# An antibody Fv against bL12: mutations at the heavy- and light-chain interface

The surface covered here is a mixed patch of the large ribosomal subunit protein bL12 from Wigglesworthia glossinidia brevipalpis, built from helices, strands and the loops between them. Greasy side chains sit among acidic and basic ones, so a binder meets both charge and hydrophobic surface. In the ribosome, bL12 forms part of the stalk that helps recruit translation factors. All structures described below are computed models, and the binding outcomes are likewise estimates from predicted interface scores, not measurements.

Target sequence: MSINKQQILDAVSEMSVLEISELVSMMEKKFGVSSINNNNINVNKVDESVEEKSEFDVLLLEIGKNKISVIKSVRSALSLGLKESKDLIESELPITLKTGLNKKDAESLKKEIETSGARIELK

Starting antibody, heavy and light variable domains: VH: EVQLVESGGGLVQPGGSLRLSCVASGFTFSDYNMNWVRQAPGKGLEWLSYISGDGSYKYYADSVKGRFTISRDNAKNSMYLQMNSLRAEDTAVYYCVRRGRPPSGGSSPKLQVSWGQGTLVTVSS VL: DIVMTQSPLSLPVTPGEPASISCRSSQSFSENQIIRIDWYLQKPGQSPQLLIYLVSKRASGVPDRFSGSGSGTDFTLKISRVEAEDVGVYYCMQSNPGRTFGQGTRLEIK

This is the structural model for those sequences.
Amino acid sequence: MSINKQQILDAVSEMSVLEISELVSMMEKKFGVSSINNNNINVNKVDESVEEKSEFDVLLLEIGKNKISVIKSVRSALSLGLKESKDLIESELPITLKTGLNKKDAESLKKEIETSGARIELK
Amino acid sequence: EVQLVESGGGLVQPGGSLRLSCVASGFTFSDYNMNWVRQAPGKGLEWLSYISGDGSYKYYADSVKGRFTISRDNAKNSMYLQMNSLRAEDTAVYYCVRRGRPPSGGSSPKLQVSWGQGTLVTVSS
Amino acid sequence: DIVMTQSPLSLPVTPGEPASISCRSSQSFSENQIIRIDWYLQKPGQSPQLLIYLVSKRASGVPDRFSGSGSGTDFTLKISRVEAEDVGVYYCMQSNPGRTFGQGTRLEIK
Repeated sequence: MSINKQQILDAVSEMSVLEISELVSMMEKKFGVSSINNNNINVNKVDESVEEKSEFDVLLLEIGKNKISVIKSVRSALSLGLKESKDLIESELPITLKTGLNKKDAESLKKEIETSGARIELK
Repeated sequence: EVQLVESGGGLVQPGGSLRLSCVASGFTFSDYNMNWVRQAPGKGLEWLSYISGDGSYKYYADSVKGRFTISRDNAKNSMYLQMNSLRAEDTAVYYCVRRGRPPSGGSSPKLQVSWGQGTLVTVSS
Repeated sequence: DIVMTQSPLSLPVTPGEPASISCRSSQSFSENQIIRIDWYLQKPGQSPQLLIYLVSKRASGVPDRFSGSGSGTDFTLKISRVEAEDVGVYYCMQSNPGRTFGQGTRLEIK
């Protein structure tokens, strides 16, 4: 007997979170694959990252035309001393400023530092 | 005692492909951006590509963009250069290069640059 | 990519005398920026070695007879007193952003 994709979707949509978790575990065993990427997704937090990364790294790619402004922004955003901030921006580009931030915090940090003229990329 | 050991060079026909490897030791590999540089016989240095410590950011020189792909596997302390659509002008010694400052909290660390011995790639009919 | 142009391409020098190598960039860099200019020496049969970074900072183990300077489009490596061990090809390199070498200057003892 064949079951189409819609019938499977309907059946799964009636399941509890626990039942879905058990089904995923059974599928892993049956197909010999790991759902490690799915384990990074909280099922109860469906609203923001069903198809997207939930953690971002903030990379400084370019300092721009005004190093003093960048030093001030990095110092404030990362709570660093003046010497540490200067040493950081003189490092080999790209520079990882923060890792593992949620989207909102990563975008906020990017915005704060880019006002100085630097270029930030979220990865 | 930083060591960088390239491999995978050899003779290949125009239009062919090769994959170069670089195995690193003597430092925390994932802390450093890594680079590929080449030098054609009797010619100057050409910086080709670099990859960030976590592998998330990659940069390519215009001369190889679209044909070469840099990657790394931090669990194996290894960096790779996949070279496709090879041309005679790609004949060169290819160097694995670590360019960076040691992670440090107190001192103003100096830039350090370490080069492998190079691996020869010859593209010829 | 930013082009780096070196002059002279060949530099014969009498031992004990000063030497100067010029590197000009296709893009201007101001003092308000972090200026990332390196100088490398490739001795015969060897891999290149770093001499100078960030325009004027000497790498570890580099003698103080080597110095770097410059801004805008013009950068200079100076050797105050050339020694026989200084023979080789000198390269400037920029990394703002990307990475581009000059074509090299061959220093020889005459």

Residues are numbered sequentially along each chain as shown. On the target, L59, L61, I63, I89, L93 and P94 supply hydrophobic surface; D57, E62, D87, E90 and E92 are acidic; K65, K67, K83 and K123 are basic. In the starting model, heavy-chain Y50 and Y57 pack on P94, and Y57 also reaches L61. Heavy-chain R99 pairs with E92 and R101 with E90. Light-chain I34 rests on I63, K67 and I89, while light-chain R36 hydrogen-bonds to the backbone of I89, E90 and S91.

## Heavy-chain D54S + light-chain Q33P

The candidate joining heavy-chain D54S and light-chain Q33P shows a large decrease in predicted affinity, and the starting design remains the current lead. D54, in CDR-H2, sits near the target's D57, an unfavorable meeting of like charges that serine would remove. Q33, in CDR-L1, packs on K65. The model no longer places the candidate reliably, so its new contacts cannot be read. Proline's rigid backbone may disturb CDR-L1, but the pair leaves the blame unassigned.

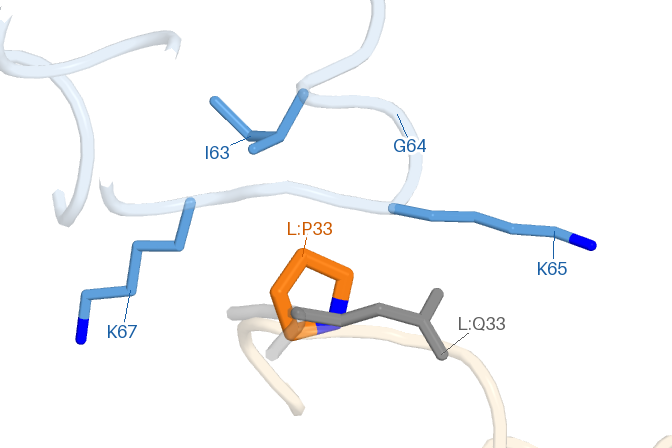
Close-up of light-chain Q33P with target residues I63, G64, K65 and K67; the old side chain is gray, the new one orange and the target blue. The close-ups each come from a single predicted structure, whose polar contacts are dashed; only those that persist from model to model count as bonds in the text.

## Heavy-chain S107V + light-chain R36K

Heavy-chain S107V with light-chain R36K is predicted to be strongly harmful, so neither mutation is kept. S107 makes only slight contact with D87. R36 does much more: its side chain hydrogen-bonds to the backbone of I89, E90 and S91 and lies against L93. Lysine keeps the positive charge but has fewer hydrogen-bonding groups, which may be why it is a poor substitute. No dependable placement emerges for the pair, and S107V could also contribute.

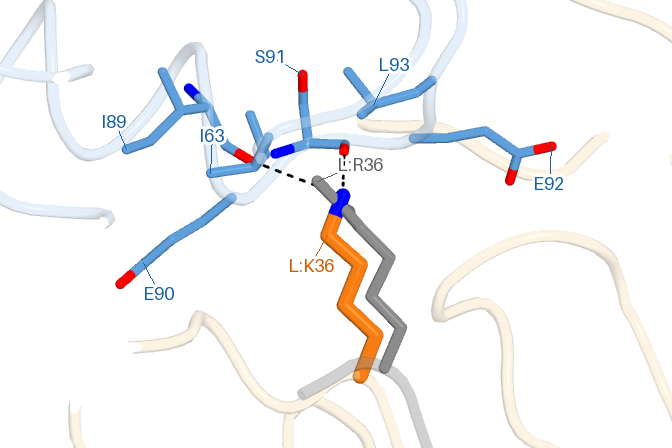
Close-up of light-chain R36K with target residues I63, I89, E90, S91, E92 and L93.

## Heavy-chain G105H + light-chain Q33D

Predicted affinity decreases sharply for heavy-chain G105H plus light-chain Q33D, and the current lead stands. G105, in CDR-H3, has no lasting contact with the target, while Q33 packs on K65. An aspartate facing a lysine looks attractive on charge alone, yet the model cannot settle on a binding position. The earlier contacts do not explain the size of the loss, nor do they show which mutation causes it.

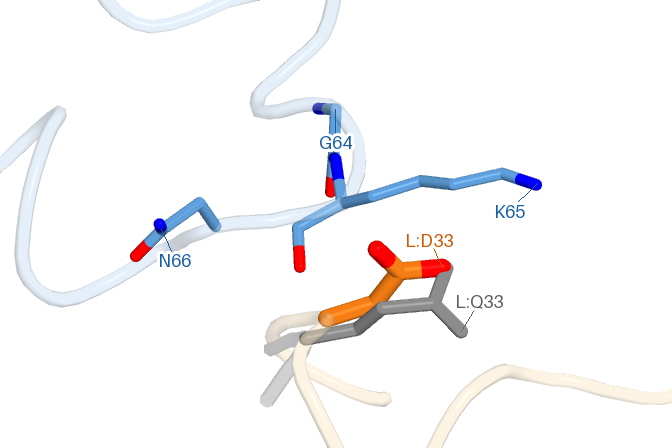
Close-up of light-chain Q33D with target residues G64, K65 and N66.

## Heavy-chain Y57I + light-chain N32Y

Heavy-chain Y57I and light-chain N32Y together are predicted to be severely harmful; the lead is unchanged. Y57, in CDR-H2, packs on L61 and P94. Isoleucine is also greasy but lacks the aromatic ring, so it probably covers this surface less well. N32, in CDR-L1, pairs backbone to backbone with K67, a contact that does not directly use its side chain. The candidate's placement is too uncertain to show what becomes of either contact.

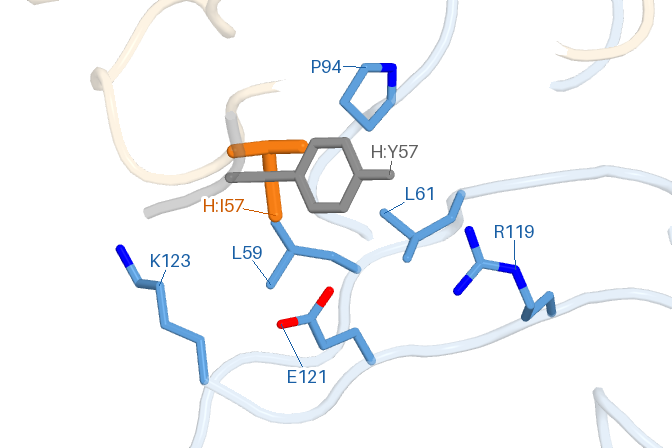
Close-up of heavy-chain Y57I with target residues L59, L61, P94, R119, E121 and K123.

## Heavy-chain Y32F + heavy-chain D54N

With heavy-chain Y32F and D54N, predicted affinity increases, and both mutations are carried forward in a new current lead. Position 32, in CDR-H1, has no steady target contact before or after. At position 54 the change is clear: the aspartate that sat close to the target's D57, like charge near like charge, becomes an asparagine that hydrogen-bonds to D57. Removing the repulsion while keeping a polar group is a likely source of the gain, though Y32F was not tested separately.

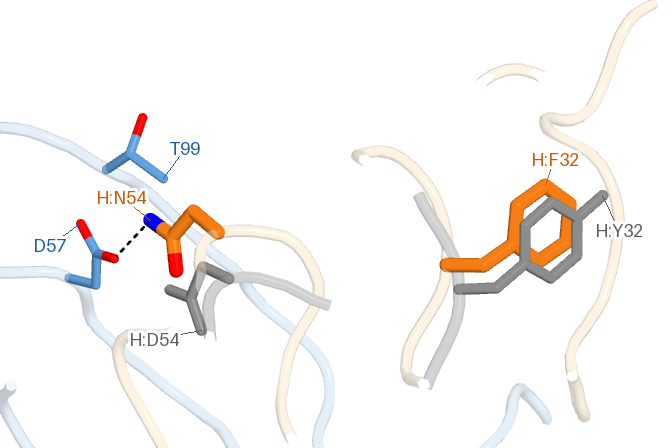
Close-up of heavy-chain Y32F and D54N with target residues D57 and T99.

## Heavy-chain G100E + light-chain N32L

Heavy-chain G100E combined with light-chain N32L brings a large drop in predicted affinity, and both are set aside. In the current lead, G100 in CDR-H3 uses its own backbone to hydrogen-bond to the target's E92. Glutamate would add bulk and a negative charge beside that acidic residue, a plausible source of trouble. N32 still makes its backbone pairing with K67 in the lead, but the candidate has no reliable placement, so the effect of leucine there remains unresolved.

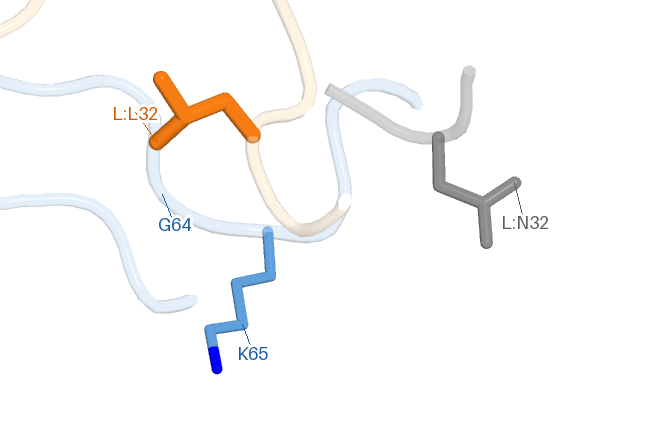
Close-up of light-chain N32L, laid onto the earlier design's pose, with target residues G64 and K65.

## Heavy-chain Y57Q

Alone, heavy-chain Y57Q is predicted to be harmful, and tyrosine stays. In the current lead, Y57 spreads over L59, L61, P94, E121 and K123. Glutamine retains contact only with L61 and E121. This candidate keeps a readable pose, so the loss can be followed directly: L59, P94 and K123 are no longer covered. A smaller, non-aromatic side chain likely makes a weaker partner for this largely greasy strand surface.

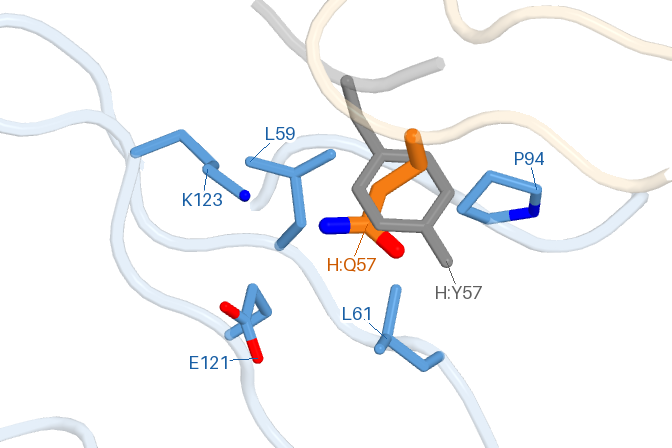
Close-up of heavy-chain Y57Q with target residues L59, L61, P94, E121 and K123.

## Heavy-chain Y50F

Heavy-chain Y50F also lowers predicted affinity, so the current lead keeps its tyrosine. Y50, in CDR-H2, packs on P94, and phenylalanine does the same. The listed contacts therefore do not account for the decrease. The only chemical difference is the lost hydroxyl group, which suggests that its polarity matters here, although the model does not show how.

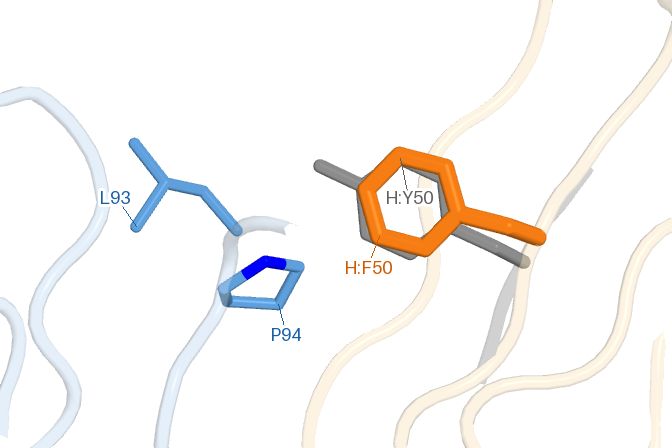
Close-up of heavy-chain Y50F with target residues L93 and P94.

## Heavy-chain N33L + light-chain R99W

The pair heavy-chain N33L and light-chain R99W is predicted to be very harmful and is not adopted. N33, in CDR-H1, packs on P94 and hydrogen-bonds to its backbone through the side chain; leucine cannot make that hydrogen bond. R99, in CDR-L3, forms a salt bridge with E92 and hydrogen-bonds to the backbone of L93. Tryptophan gives up the positive charge. Either loss could matter, and without a trustworthy pose they cannot be separated.

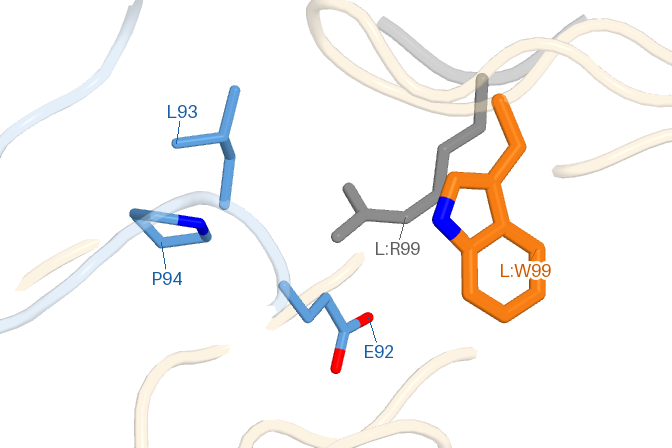
Close-up of light-chain R99W, laid onto the earlier design's pose, with target residues E92, L93 and P94.

## Light-chain L54P + light-chain P97A

Light-chain L54P plus P97A sends predicted affinity down steeply, leaving the lead as it was. L54, in CDR-L2, packs on E90, and proline loses that contact. P97, in CDR-L3, packs on E62, whereas alanine only grazes it. The damage extends further: heavy-chain R101 loses its salt bridge with E90, and light-chain E31 loses its backbone hydrogen bond to K67. Smaller side chains making less contact may be part of the cause, but the two mutations are not isolated.

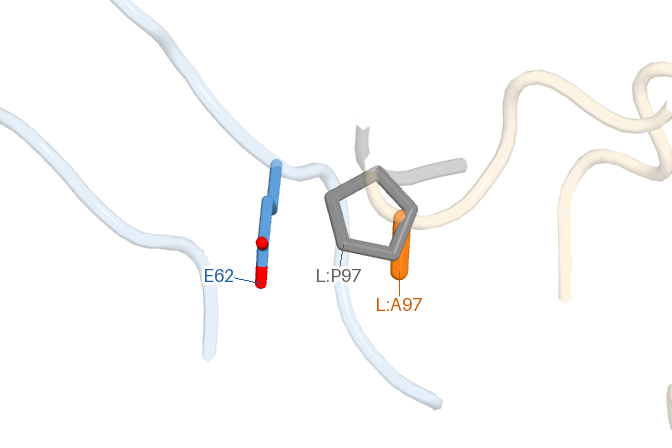
Close-up of light-chain P97A with target residue E62.

## Light-chain I34V + light-chain P97S

Light-chain I34V and P97S increase predicted affinity as a pair, and both enter the current lead. Valine at position 34 still packs on I63, K67 and I89, and now touches E90 as well. Serine at position 97 gives up the packing on E62. Elsewhere, heavy-chain R101 loses its salt bridge with E90, while light-chain K57 moves out of its like-charge approach to K86. Valine's compact, greasy shape appears to suit the pocket, but the share owed to each mutation is unknown.

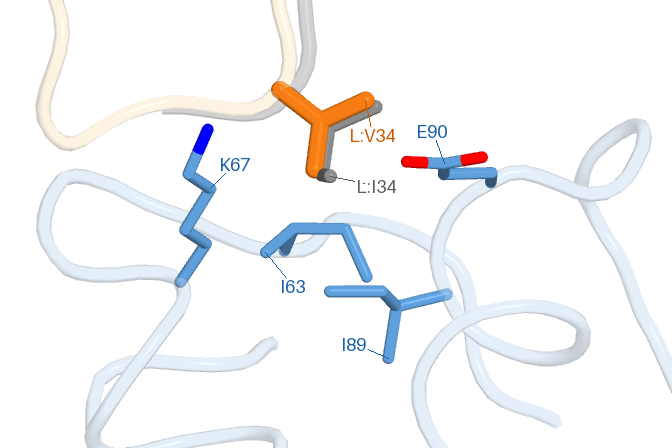
Close-up of light-chain I34V with target residues I63, K67, I89 and E90.

## Heavy-chain G100N + light-chain R36V

Heavy-chain G100N with light-chain R36V is predicted to be strongly harmful, and the lead does not change. G100 now has only marginal contact with E92. R36 hydrogen-bonds to the backbone of I89 and S91 and packs on L93. Valine can offer greasy contact but no side-chain hydrogen bond, a probable cost at this position. The pose is unreliable, and the added asparagine side chain may do harm too.

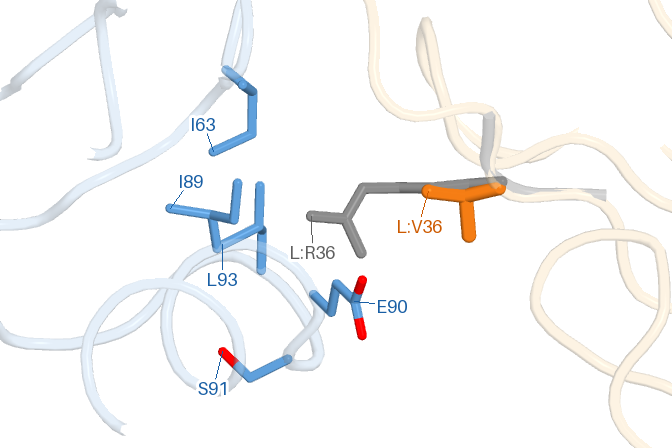
Close-up of light-chain R36V, laid onto the earlier design's pose, with target residues I63, I89, E90, S91 and L93.

## Light-chain V34A

Light-chain V34A, tested by itself, causes a large decrease in predicted affinity, so valine remains. V34 packs on I63, K67, I89 and E90. Alanine is still hydrophobic but smaller, and probably fills too little of this space. The modelled complex loses its dependable arrangement altogether, which points to position 34 as an important anchor.

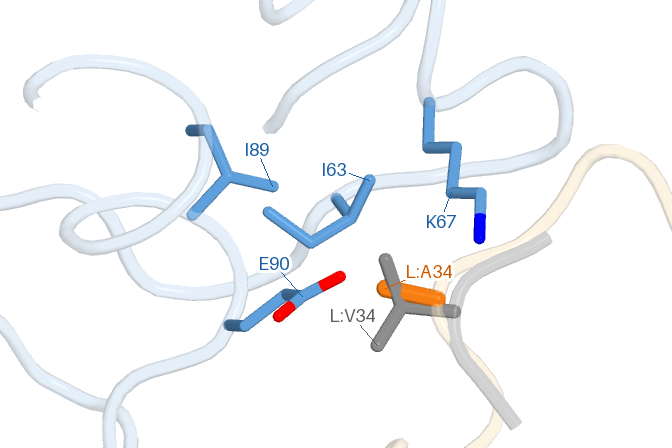
Close-up of light-chain V34A with target residues I63, K67, I89 and E90.

## Light-chain N32R + light-chain R99Y

Light-chain N32R together with R99Y is predicted to be harmless: affinity stays about level, and the current lead is retained without them. R32 preserves the backbone pairing with K67. Y99 loses the salt bridge with E92 but keeps a hydrogen bond to the backbone of L93. Heavy-chain R101 takes up a salt bridge with E92 as heavy-chain R99 gives one up. These exchanges may offset one another, which would fit the flat result.

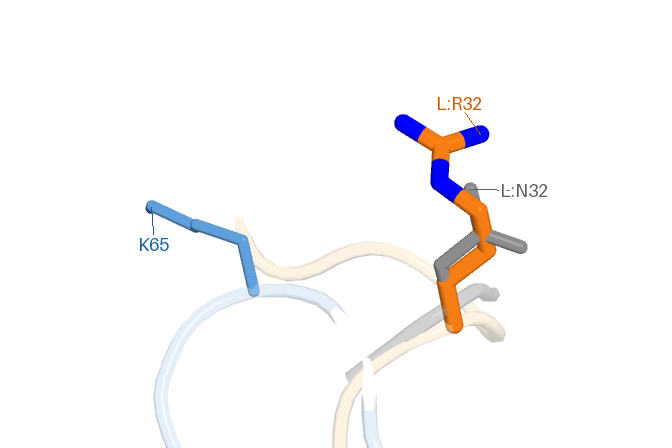
Close-up of light-chain N32R with target residue K65.

## Heavy-chain N33L + light-chain V34G

Heavy-chain N33L and light-chain V34G produce another severe predicted loss, and neither is kept. N33L again removes the side chain that hydrogen-bonds to the backbone of P94. V34G strips away the side chain that packs on I63, K67, I89 and E90. Lost hydrophobic packing at position 34 is a likely contributor, but this pair cannot say how much of the harm belongs to N33L.

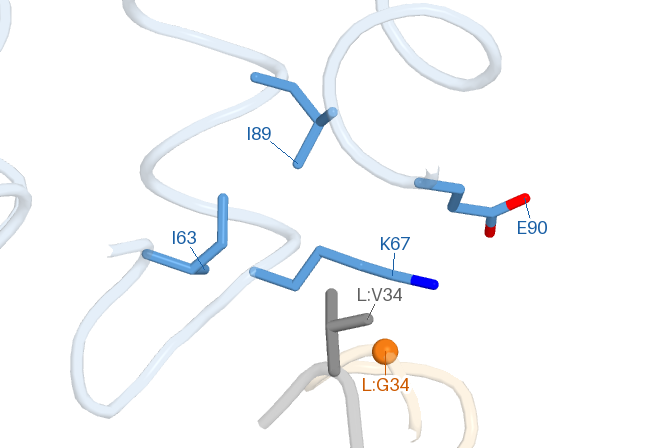
Close-up of light-chain V34G with target residues I63, K67, I89 and E90.

## Heavy-chain R101N

Heavy-chain R101N increases predicted affinity on its own and becomes part of the current lead. R101, in CDR-H3, packs on E90 and S91. Asparagine keeps the contact with S91, lets go of E90, and hydrogen-bonds to the backbone of E92 through its side chain. Nearby, heavy-chain P109 now packs on D87. A shorter polar side chain seems to serve this spot better than a long charged one.

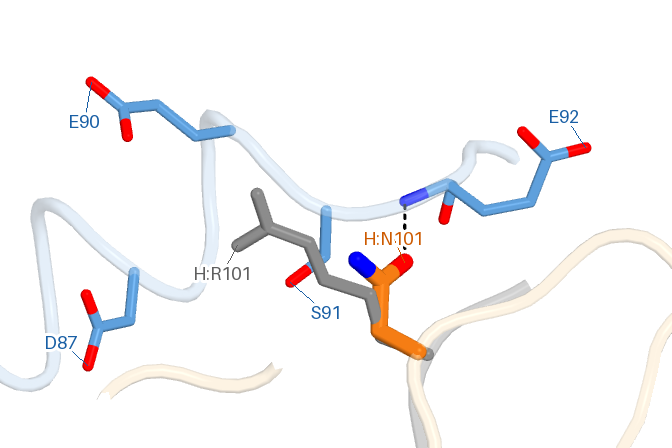
Close-up of heavy-chain R101N with target residues D87, E90, S91 and E92.

## The resulting design

The best design overall carries heavy-chain Y32F, D54N and R101N with light-chain I34V and P97S. Its predicted affinity is far above that of the starting antibody, and its modelled interface is confident. Whether it binds in reality is unknown.

Best design, heavy and light variable domains: VH: EVQLVESGGGLVQPGGSLRLSCVASGFTFSDFNMNWVRQAPGKGLEWLSYISGNGSYKYYADSVKGRFTISRDNAKNSMYLQMNSLRAEDTAVYYCVRRGNPPSGGSSPKLQVSWGQGTLVTVSS VL: DIVMTQSPLSLPVTPGEPASISCRSSQSFSENQVIRIDWYLQKPGQSPQLLIYLVSKRASGVPDRFSGSGSGTDFTLKISRVEAEDVGVYYCMQSNSGRTFGQGTRLEIK

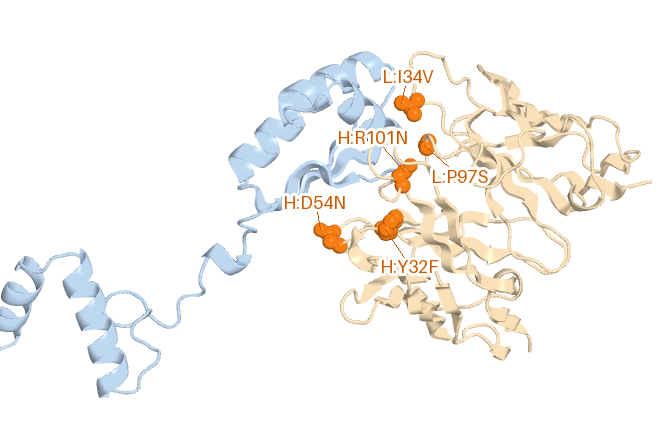
The whole final complex, with the target in pale blue, the binder in pale orange and the side chains that differ from the start shown as orange spheres.

## What this target wants from a binder

The predictions favor a hydrophobic side chain of middling size at light-chain position 34, against I63 and I89. Isoleucine and valine both work there; alanine alone is strongly harmful, and glycine fails in a pair. Heavy-chain position 57 favors tyrosine over L59 and L61: glutamine alone is worse, and isoleucine fails alongside another mutation. Tyrosine is also preferred at heavy-chain position 50, where losing only the hydroxyl costs predicted affinity.

Polar side chains suit the places where the target offers backbone or acidic groups. Heavy-chain N101 reaches the backbone of E92 and improves on arginine by itself. Heavy-chain N54 answers D57 without repelling it, though its benefit was seen only together with Y32F. Heavy-chain N33 and light-chain R36 are best kept for their hydrogen bonds to the target's backbone; every replacement tried fails, but always in a pair.

Other positions call for more caution. Light-chain Q33 and heavy-chain G100 also appear in failed pairs only, so their sensitivity is suspected, not shown. Light-chain positions 32 and 99 accept arginine and tyrosine together, which suggests that the salt bridge from light-chain R99 to E92 is replaceable. At light-chain position 97, serine is tolerated in an improved pair even without touching E62.

The main things to avoid are acidic side chains close to D57, shrinking the residue at light-chain position 34, and trading heavy-chain Y57 for a side chain that covers less of the greasy strand surface.